Designing a minibinder against an SMI1/KNR4 family protein

The target was an SMI1/KNR4 family protein from Pseudomonadota, possibly a single domain of it. Its site comprised helices and neighbouring loops, faced by two helices of a 69-residue minibinder. All structures and outcomes here were computed and may not reflect real binding.

Target sequence: MNKTILLDRGFDLNKPADISVIQDTMKEYDFTIPVSYVEFLLISNGLYAENFVLLEAEEIFQRNKDYEIDLYLPEYIIIGDDNGGIAILMEFKTGNIYANGLGSLLPEDLKFQSKSLEEFLLNENPSVKY

Starting binder: QHHAAREEALRAKFLEVWNRLLEALEERLELEERGELDEESRREFEEFLRSREERLYQIKEAMREARRQ

In silico complex, binder last:
């Protein structure tokens, strides 16, 4: 994923995440951030877009703990939301992007969005399709 | 208690692999920002990162299994 391409698409990028925050999150718990999301955090610590938000390194563990993702969707993590009731999730094994209702989080309610975060962000009109 | 020692050893290995992967990610990003990342190096980084991510997944699964025992 390339920072210049994201800037050219008009995203207002944050400062890169502090790598020590990423390391500390994983030291304390068996919580793992997928590599492709870490790659994004090293470009921009979260993102506040018009139609969605992506979580900062400082937020991601607590958000996932609050929704008990390790219980309901153990192969996924929440990486953001649509500024409403729809979560954006990343499948750990593939980096594929899904959506699910924050009031649901049932496997049968997962809706595929894209094969990667890069594809999601570089779409002509990036937004959650739920 | 016995599985706790196994899990702790796996966690240490996980963190070792993780830190090496983060170093590689940082290096690739720096080279790319300086315009010094040629196609061969890009492929080598991609292969390394893919291999390390697969290893992390294997260790994570082993830690999950160790908790069940």
């Amino acid at each position: 994923m390339n920072k210049t391409i994201l800037l050219d698409r008009g995203f207002d990028l944050n400062k890169p995440a502090d790598i020590s925050v990423i390391q500390d999150t994983m030291k304390e718990y068996d919580f793992t951030i997928p590599v492709s999301y870490v790659e994004f955090l090293l470009i921009s610590n979260g993102l506040y877009a018009e139609n969605f938000v992506l979580l900062e390194a400082e937020e991601i563990f607590q958000r996932n703990k609050d929704y008990e993702i390790d219980l309901y969707l153990p192969e996924y993590i929440i990486i953001g939301d649509d500024n409403g009731g729809i979560a954006i999730l990343m499948e750990f094994k593939t980096g594929n992007i899904y959506a699910n209702g924050l009031g649901s989080l049932l496997p049968e309610d997962l809706k595929f969005q894209s094969k990667s975060l890069e594809e999601f962000l570089l779409n002509e009109n990036p937004s959650v399709k739920y | 208690q016995h599985h706790a020692a196994r899990e702790e050893a796996l966690r240490a290995k996980f963190l070792e692999v993780w830190n090496r992967l983060l170093e590689a990610l940082e290096e690739r990003l720096e080279l790319e920002e300086r315009g010094e990342l040629d196609e061969e190096s890009r492929r080598e980084f991609e292969e390394f990162l893919r291999s390390r991510e697969e290893r992390l997944y294997q260790i994570k699964e082993a830690m999950r299994e160790a908790r069940r025992q």

Each step altered the running best, initially the starting binder. Residues belong to the binder unless assigned to the target.

Step 1. The changes p.Trp18Glu, p.Glu33Asp and p.Arg67Lys were combined. Trp18 had packed against target Met26 and Val38, Glu33 had no stable contact, and Arg67 had paired with target Asp30. There was reason to expect neither stronger nor weaker binding, and the running best stood. Glu18 retained only the Met26 contact, Asp33 stayed free, and Lys67 preserved the salt bridge. Arg11 also lost its hydrogen bonds to the target backbone. The contacts did not explain why these losses were tolerated.

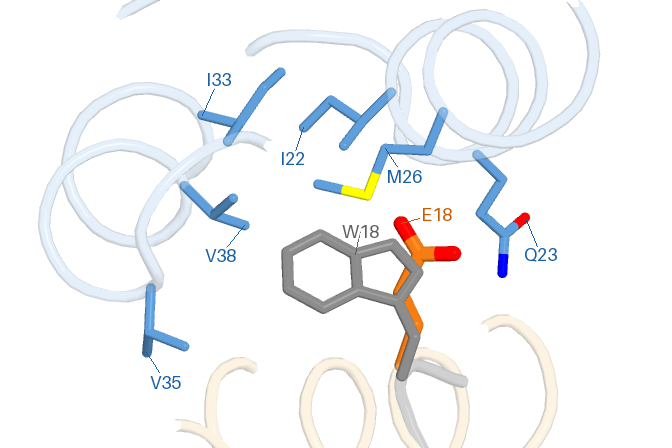
The p.Trp18Glu change near target Met26 and Val38, with the old side chain gray, the new one orange and target residues blue. Throughout, dashed lines are the polar contacts of just the one model drawn; some don't hold up in repeat predictions, and the text doesn't count them.

Step 2. Next came p.Leu15Asp and p.Asn19His. Leu15 had grazed target Met26 and Lys27, while Asn19 had hydrogen-bonded to target Gln23. Predicted binding held steady, and neither change was kept. Asp15 made no lasting contact and His19 only brushed Gln23, suggesting that the original contacts contributed little.

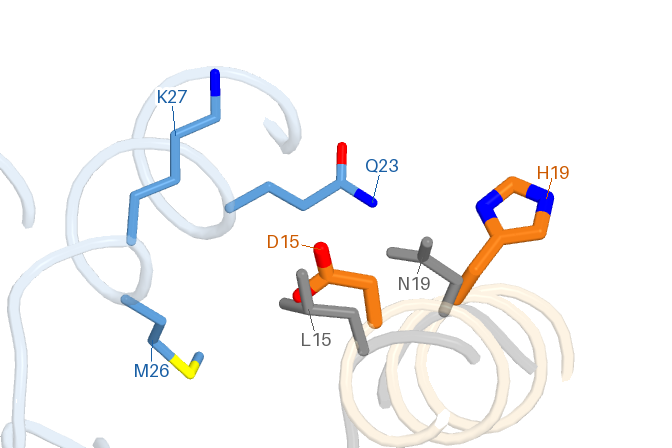
The p.Leu15Asp and p.Asn19His changes with target Gln23, Met26 and Lys27.

Step 3. This step combined p.Leu25His, p.Glu26Tyr and p.Glu33Arg on the first helix. Leu25 had rested on target Val38, Glu39 and Leu42, and Glu26 on target Ile19; Glu33 had been free. Predicted binding strength shrank, and the variant was dropped. It could not be placed reliably on the target. A polar ring at position 25 may have suited the largely nonpolar patch poorly, but no change was isolated.

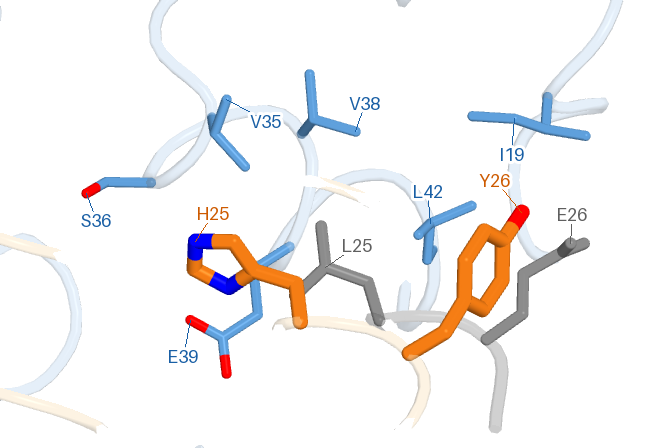
The p.Leu25His and p.Glu26Tyr changes with target Ile19, Val38, Glu39 and Leu42.

Step 4. The single change p.Leu25Phe replaced the leucine lying against target Val38, Glu39 and Leu42. Computed affinity went down, so leucine stayed. Again no dependable bound arrangement emerged. Since phenylalanine is also hydrophobic, the position probably required a particular size and shape as well.

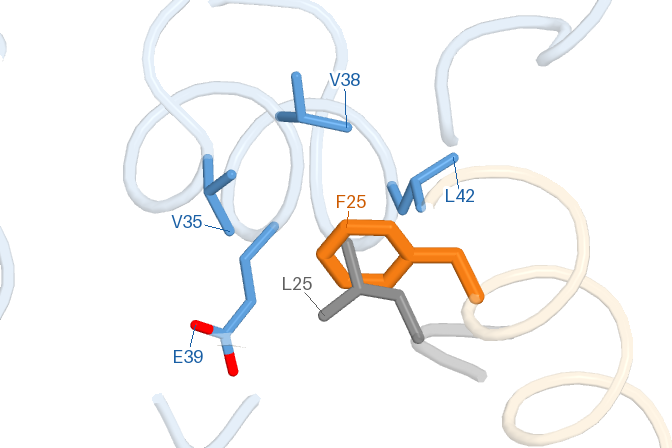
The p.Leu25Phe change with target Val35, Val38, Glu39 and Leu42.

Step 5. Here p.Glu33Pro accompanied p.Glu53Phe. Glu33 had no regular partner, whereas Glu53, on the second helix, had packed against target Val35 and hydrogen-bonded to its backbone. Compared with the running best, the variant showed a large loss of predicted affinity and was discarded. Its position on the target was uncertain. Proline may have disrupted the first helix, or phenylalanine may have suffered from lacking a hydrogen-bonding group.

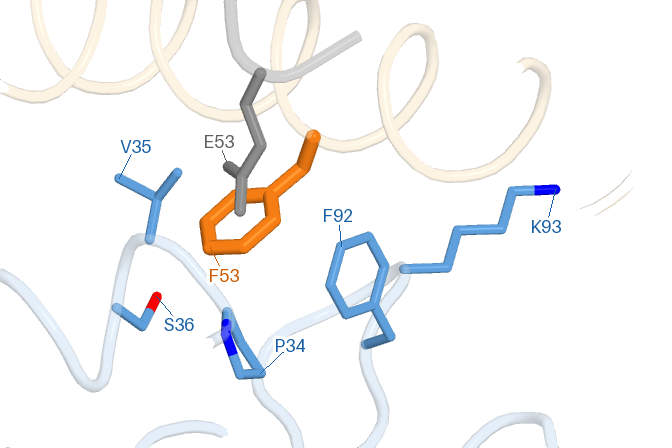
The p.Glu53Phe change with target Pro34, Val35, Phe92 and Lys93.

Step 6. The change p.Leu15Val shortened a side chain that had lightly touched target Met26 and Lys27. Binding was expected to be about as strong as before, and the change was not retained. Val15 kept both light contacts, and Trp18 gained one with target Ile22. As with aspartate earlier, position 15 appeared tolerant.

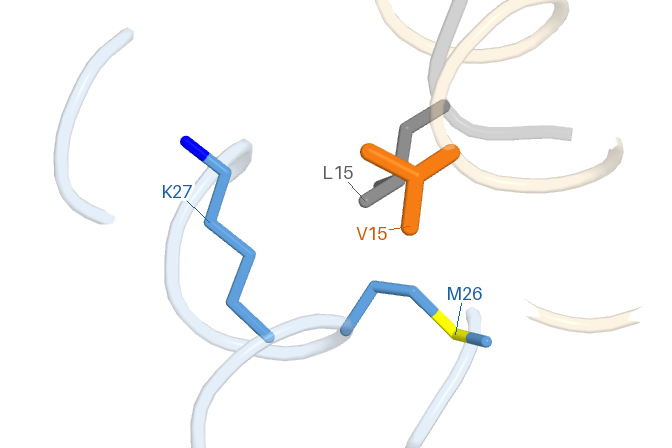
The p.Leu15Val change with target Met26 and Lys27.

Step 7. The changes p.Phe14Asn and p.Leu25Lys were introduced together. Phe14 had lain against target Met26 and Thr32, and Leu25 against target Val38, Glu39 and Leu42. The prediction was much looser binding, and both were rejected. No reliable complex was obtained. Making two hydrophobic contact residues polar probably removed too much packing, although their shares could not be separated.

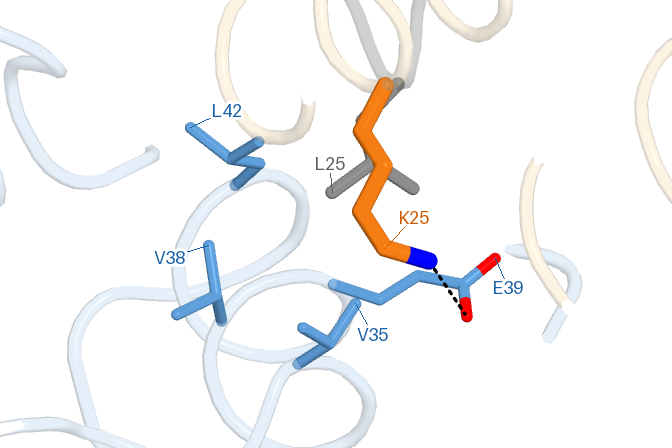
The p.Leu25Lys change with target Val35, Val38, Glu39 and Leu42.

Step 8. With p.Leu29Tyr, an aromatic ring replaced a leucine that had packed against target Leu42. Modelled binding strength persisted, leaving the running best unchanged. Tyr29 only skimmed target Pro16 and Leu42, so the extra bulk seemed to be accommodated without adding useful packing.

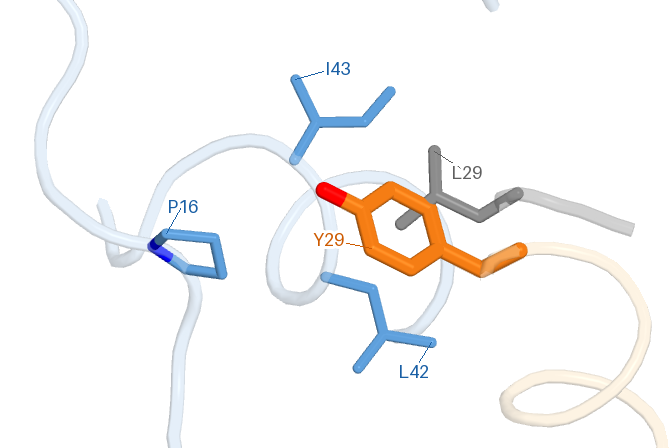
The p.Leu29Tyr change with target Pro16, Leu42 and Ile43.

Step 9. This step paired p.Glu32Gln with p.Leu56Val. Glu32 had brushed target Asn2, and Leu56 target Val35. Computed affinity went up, and the variant became the running best. Gln32 lightly touched target Met1 and Asn2, while Val56 had no persistent contact. A neutral amide may have suited the target's amino terminus, but such faint contacts did not explain the gain or assign it to either change.

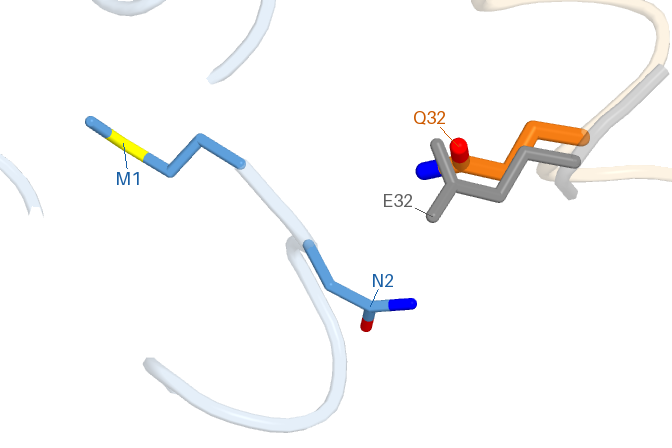
The p.Glu32Gln change with target Met1 and Asn2.

Step 10. The changes were p.Glu7His and p.Leu21Phe. Glu7 had sat near the like-charged target Asp30, and Leu21 had packed against target Val35. Relative to the running best, predicted affinity fell, and the pair was dropped. His7 grazed Asp30 and Phe21 still met Val35. Glu53 gained a hydrogen bond to target Ser36, but Arg28 lost its salt bridge to target Glu39. The larger ring may have shifted the helix, outweighing any relief of repulsion.

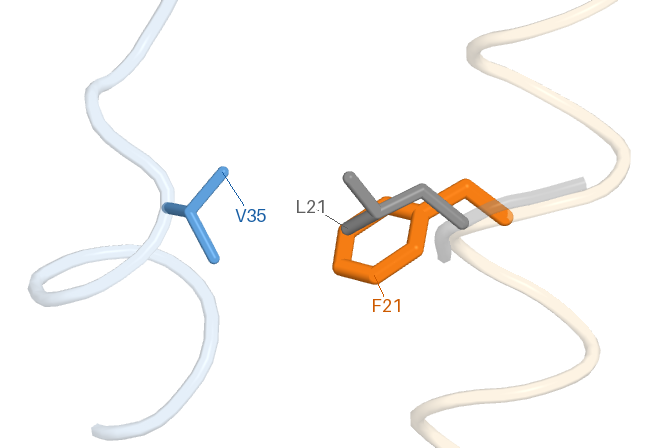
The p.Leu21Phe change with target Val35.

Step 11. The changes p.Phe14Asn and p.Leu25Lys returned, now with p.Asn19Ser. Phe14 had contacted target Met26 and Thr32, Asn19 target Gln23, and Leu25 target Val35, Val38 and Glu39. There was reason to expect far weaker binding, and none was kept. The binder again lacked a trustworthy placement. The resemblance to step 7 suggested that the two shared changes were enough to account for this.

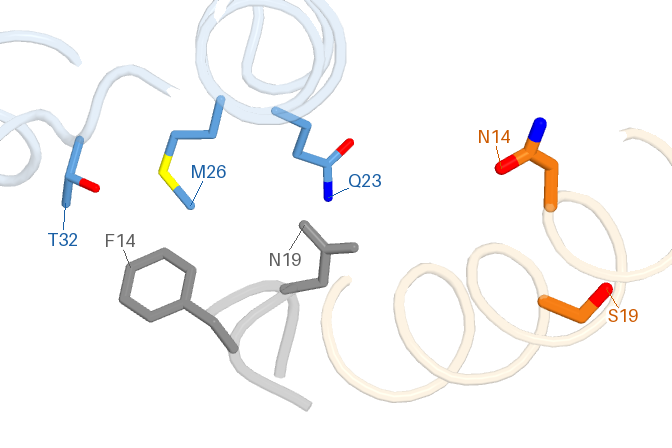
The p.Phe14Asn and p.Asn19Ser changes, overlaid on the earlier design's pose, with target Gln23, Met26 and Thr32.

Step 12. Next, p.Glu7Leu was combined with p.Glu53Tyr. Glu7 had remained close to target Asp30, and Glu53 had rested on target Val35. The prediction was tighter binding, and both changes were carried forward. Leu7 made no stable contact but removed the like-charge pairing. Tyr53 packed against target Pro34, Val35 and Phe92 and hydrogen-bonded to the backbones of the latter two. Tyrosine's combination of ring and hydroxyl plausibly suited this spot, though either change could have contributed.

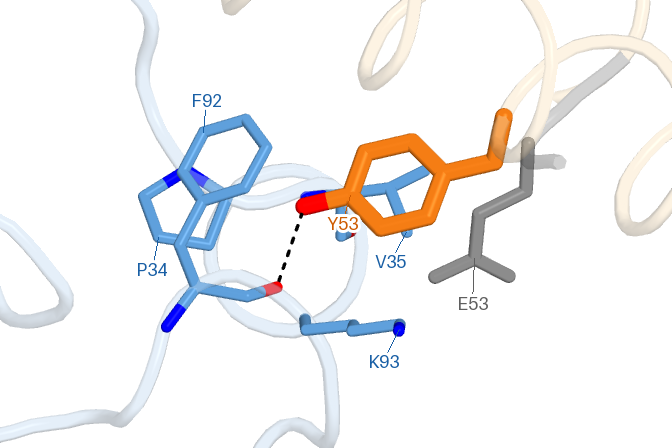
The p.Glu53Tyr change with target Pro34, Val35, Phe92 and Lys93.

Step 13. This step brought together p.Phe14Tyr, p.Gln32Val and p.Arg67His. Phe14 had packed against target Met26 and Thr32, Gln32 had by now hydrogen-bonded to the target Met1 backbone, and Arg67 had paired with target Asp30. Predicted binding strength shrank sharply, and the variant was set aside. No convincing complex formed. Valine has no hydrogen-bonding side chain and histidine is mostly uncharged, so two polar links were probably lost, but the added hydroxyl might also have mattered.

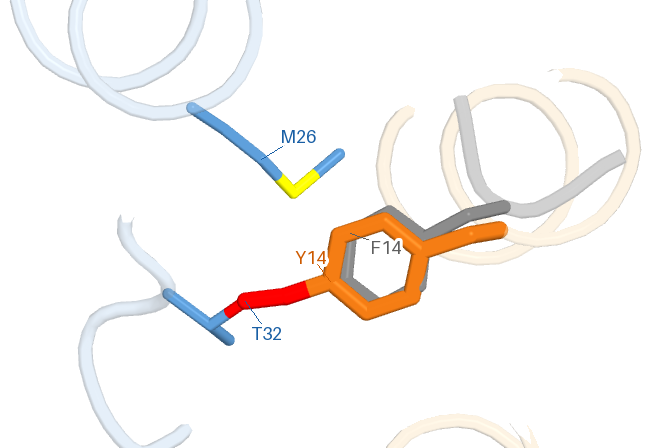
The p.Phe14Tyr change with target Met26 and Thr32.

Step 14. The conservative change p.Arg28Lys replaced an arginine that had formed a salt bridge with target Glu39. Computed affinity rose, and lysine entered the running best. Lys28 kept the bridge, and neighbouring Leu29 gained packing against Glu39. The slimmer cation may have let the helix settle closer.

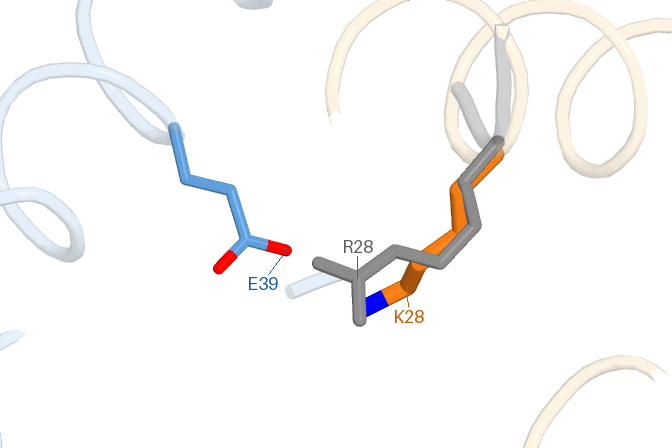
The p.Arg28Lys change with target Glu39.

Step 15. On the second helix, p.Lys60Ile replaced a lysine lying against target Phe92. Against the running best, the variant lost predicted affinity, so lysine remained. Ile60 touched target Thr32 as well as Phe92, but Leu15 lost contact with target Met26, and Leu22 with target Ile22. The rigid, branched side chain may have improved local packing at the first helix's expense.

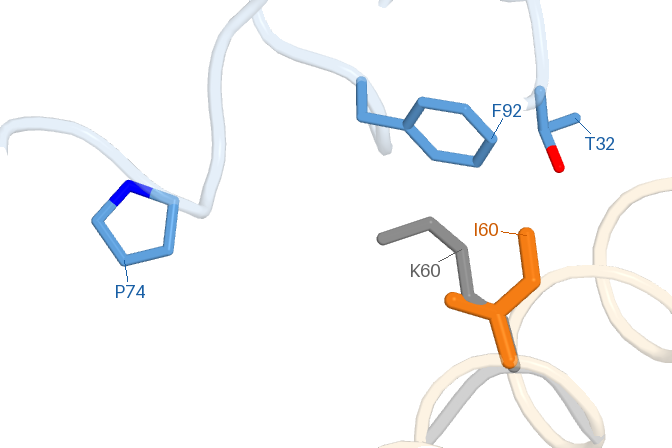
The p.Lys60Ile change with target Thr32, Pro74 and Phe92.

Step 16. The change p.Leu22Ile rearranged the branching of a side chain that had packed against target Ile22. Binding was expected to be much weaker, and the change was not adopted. The new isoleucine met target Ile19 and Val38 instead, while Tyr57 lost a hydrogen bond to target Glu75. A small shift may have been costly in this background, but the contacts did not explain so large a decline.

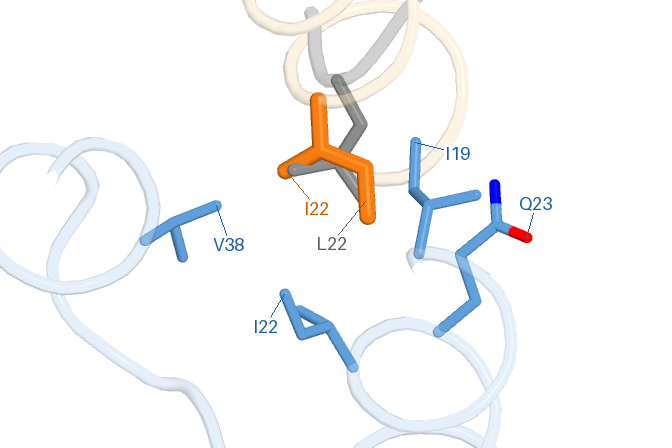
The p.Leu22Ile change with target Ile19, Ile22, Gln23 and Val38.

Step 17. The change p.Trp18Glu was now tested alone, replacing a ring that had spanned target Met26, Thr32 and Val38. The prediction was far looser binding, and tryptophan stayed. Glu18 reached only Met26, and both the Leu15 contact with Met26 and the Tyr57 bond to target Glu75 disappeared. A carboxylate probably covered this nonpolar surface poorly. Yet it had been tolerated in step 1, so its cost apparently depended on the surrounding sequence.

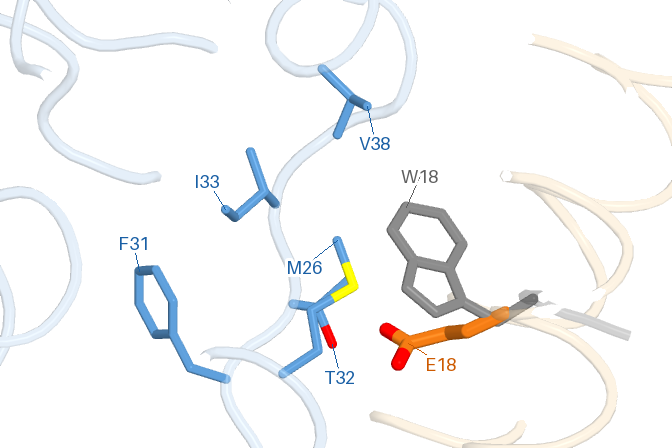
The p.Trp18Glu change with target Met26, Thr32, Ile33 and Val38.

Step 18. This step combined p.Phe14Lys, p.Leu22Ile and p.Tyr57Leu. Phe14 had contacted target Met26 and Thr32, and Leu22 target Ile22; Tyr57 had packed against target Phe92 and Lys93 and bonded to target Glu75. Predicted binding strength grew, and all three were kept. Lys14 still packed against Met26 and added a salt bridge to target Asp30, which Arg11 now touched without bridging. Binder Ile22 contacted target Ile19, Ile22 and Val38, Leu57 retained Phe92, and Trp18 reached target Ile33. Because isoleucine alone had fared badly, its companions probably either compensated for it or helped it fit.

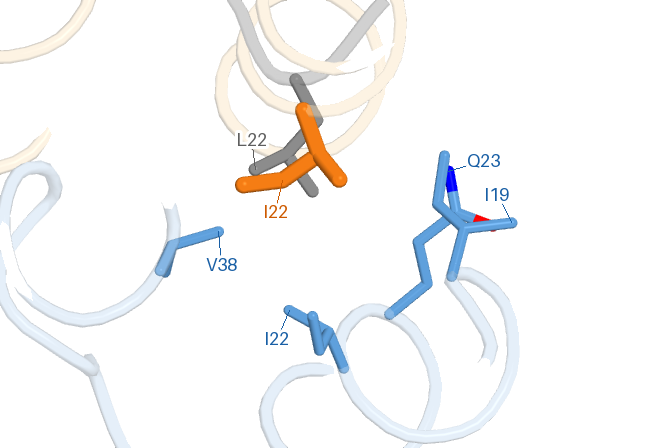
The p.Leu22Ile change with target Ile19, Ile22, Gln23 and Val38.

Step 19. The change p.Leu25Ala trimmed the side chain resting on target Val38, Glu39 and Leu42. Computed affinity went down, and leucine was retained. Ala25 scarcely reached Glu39 and Leu42, and Leu29 lost its Glu39 contact. A new salt bridge between Arg64 and target Glu75 apparently did not make up for the underfilled patch.

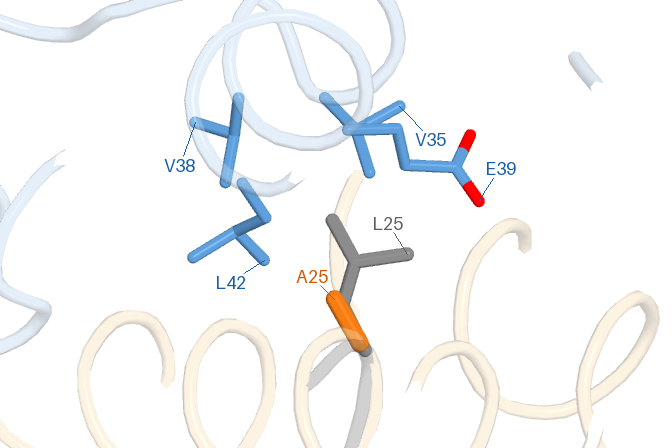
The p.Leu25Ala change with target Val35, Val38, Glu39 and Leu42.

The best design overall came from step 18, with a confidently modelled interface and much stronger predicted binding than the start. It carried p.Glu7Leu, p.Phe14Lys, p.Leu22Ile, p.Arg28Lys, p.Glu32Gln, p.Glu53Tyr, p.Leu56Val and p.Tyr57Leu.

Final binder: QHHAARLEALRAKKLEVWNRLIEALEEKLELQERGELDEESRREFEEFLRSRYERVLQIKEAMREARRQ

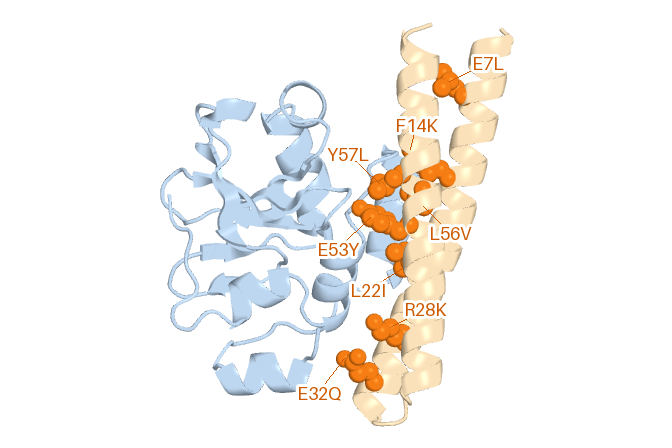
The whole final complex, with the target pale blue, the binder pale orange and side chains differing from the start as orange spheres.

The predictions favored a hydrophobic stripe along the first helix: tryptophan at 18 over target Met26, Ile33 and Val38, an aliphatic residue at 22 against target Ile19 and Ile22, and leucine at 25 on target Val38, Glu39 and Leu42. On the second helix, they favored designs with Tyr53 against target Pro34, Val35 and Phe92, with Leu57 and Lys60 also meeting Phe92.

Around this core, the preferred designs placed positive residues at 14 and 67 and no negative charge at 7, all near target Asp30, and glutamine at 32 beside target Met1. Lysine was favored over arginine at 28, although its bridge to target Glu39 was not evident in the final model. Positions 15, 19 and 29 appeared more forgiving.

The predictions argued against replacing Leu25, since smaller, aromatic and charged alternatives all appeared only in poorer variants. They also disfavored isoleucine at 60 and, in the later background, glutamate at 18. Isoleucine at 22 was favored only alongside Lys14 and Leu57, so these three are best carried over as a set.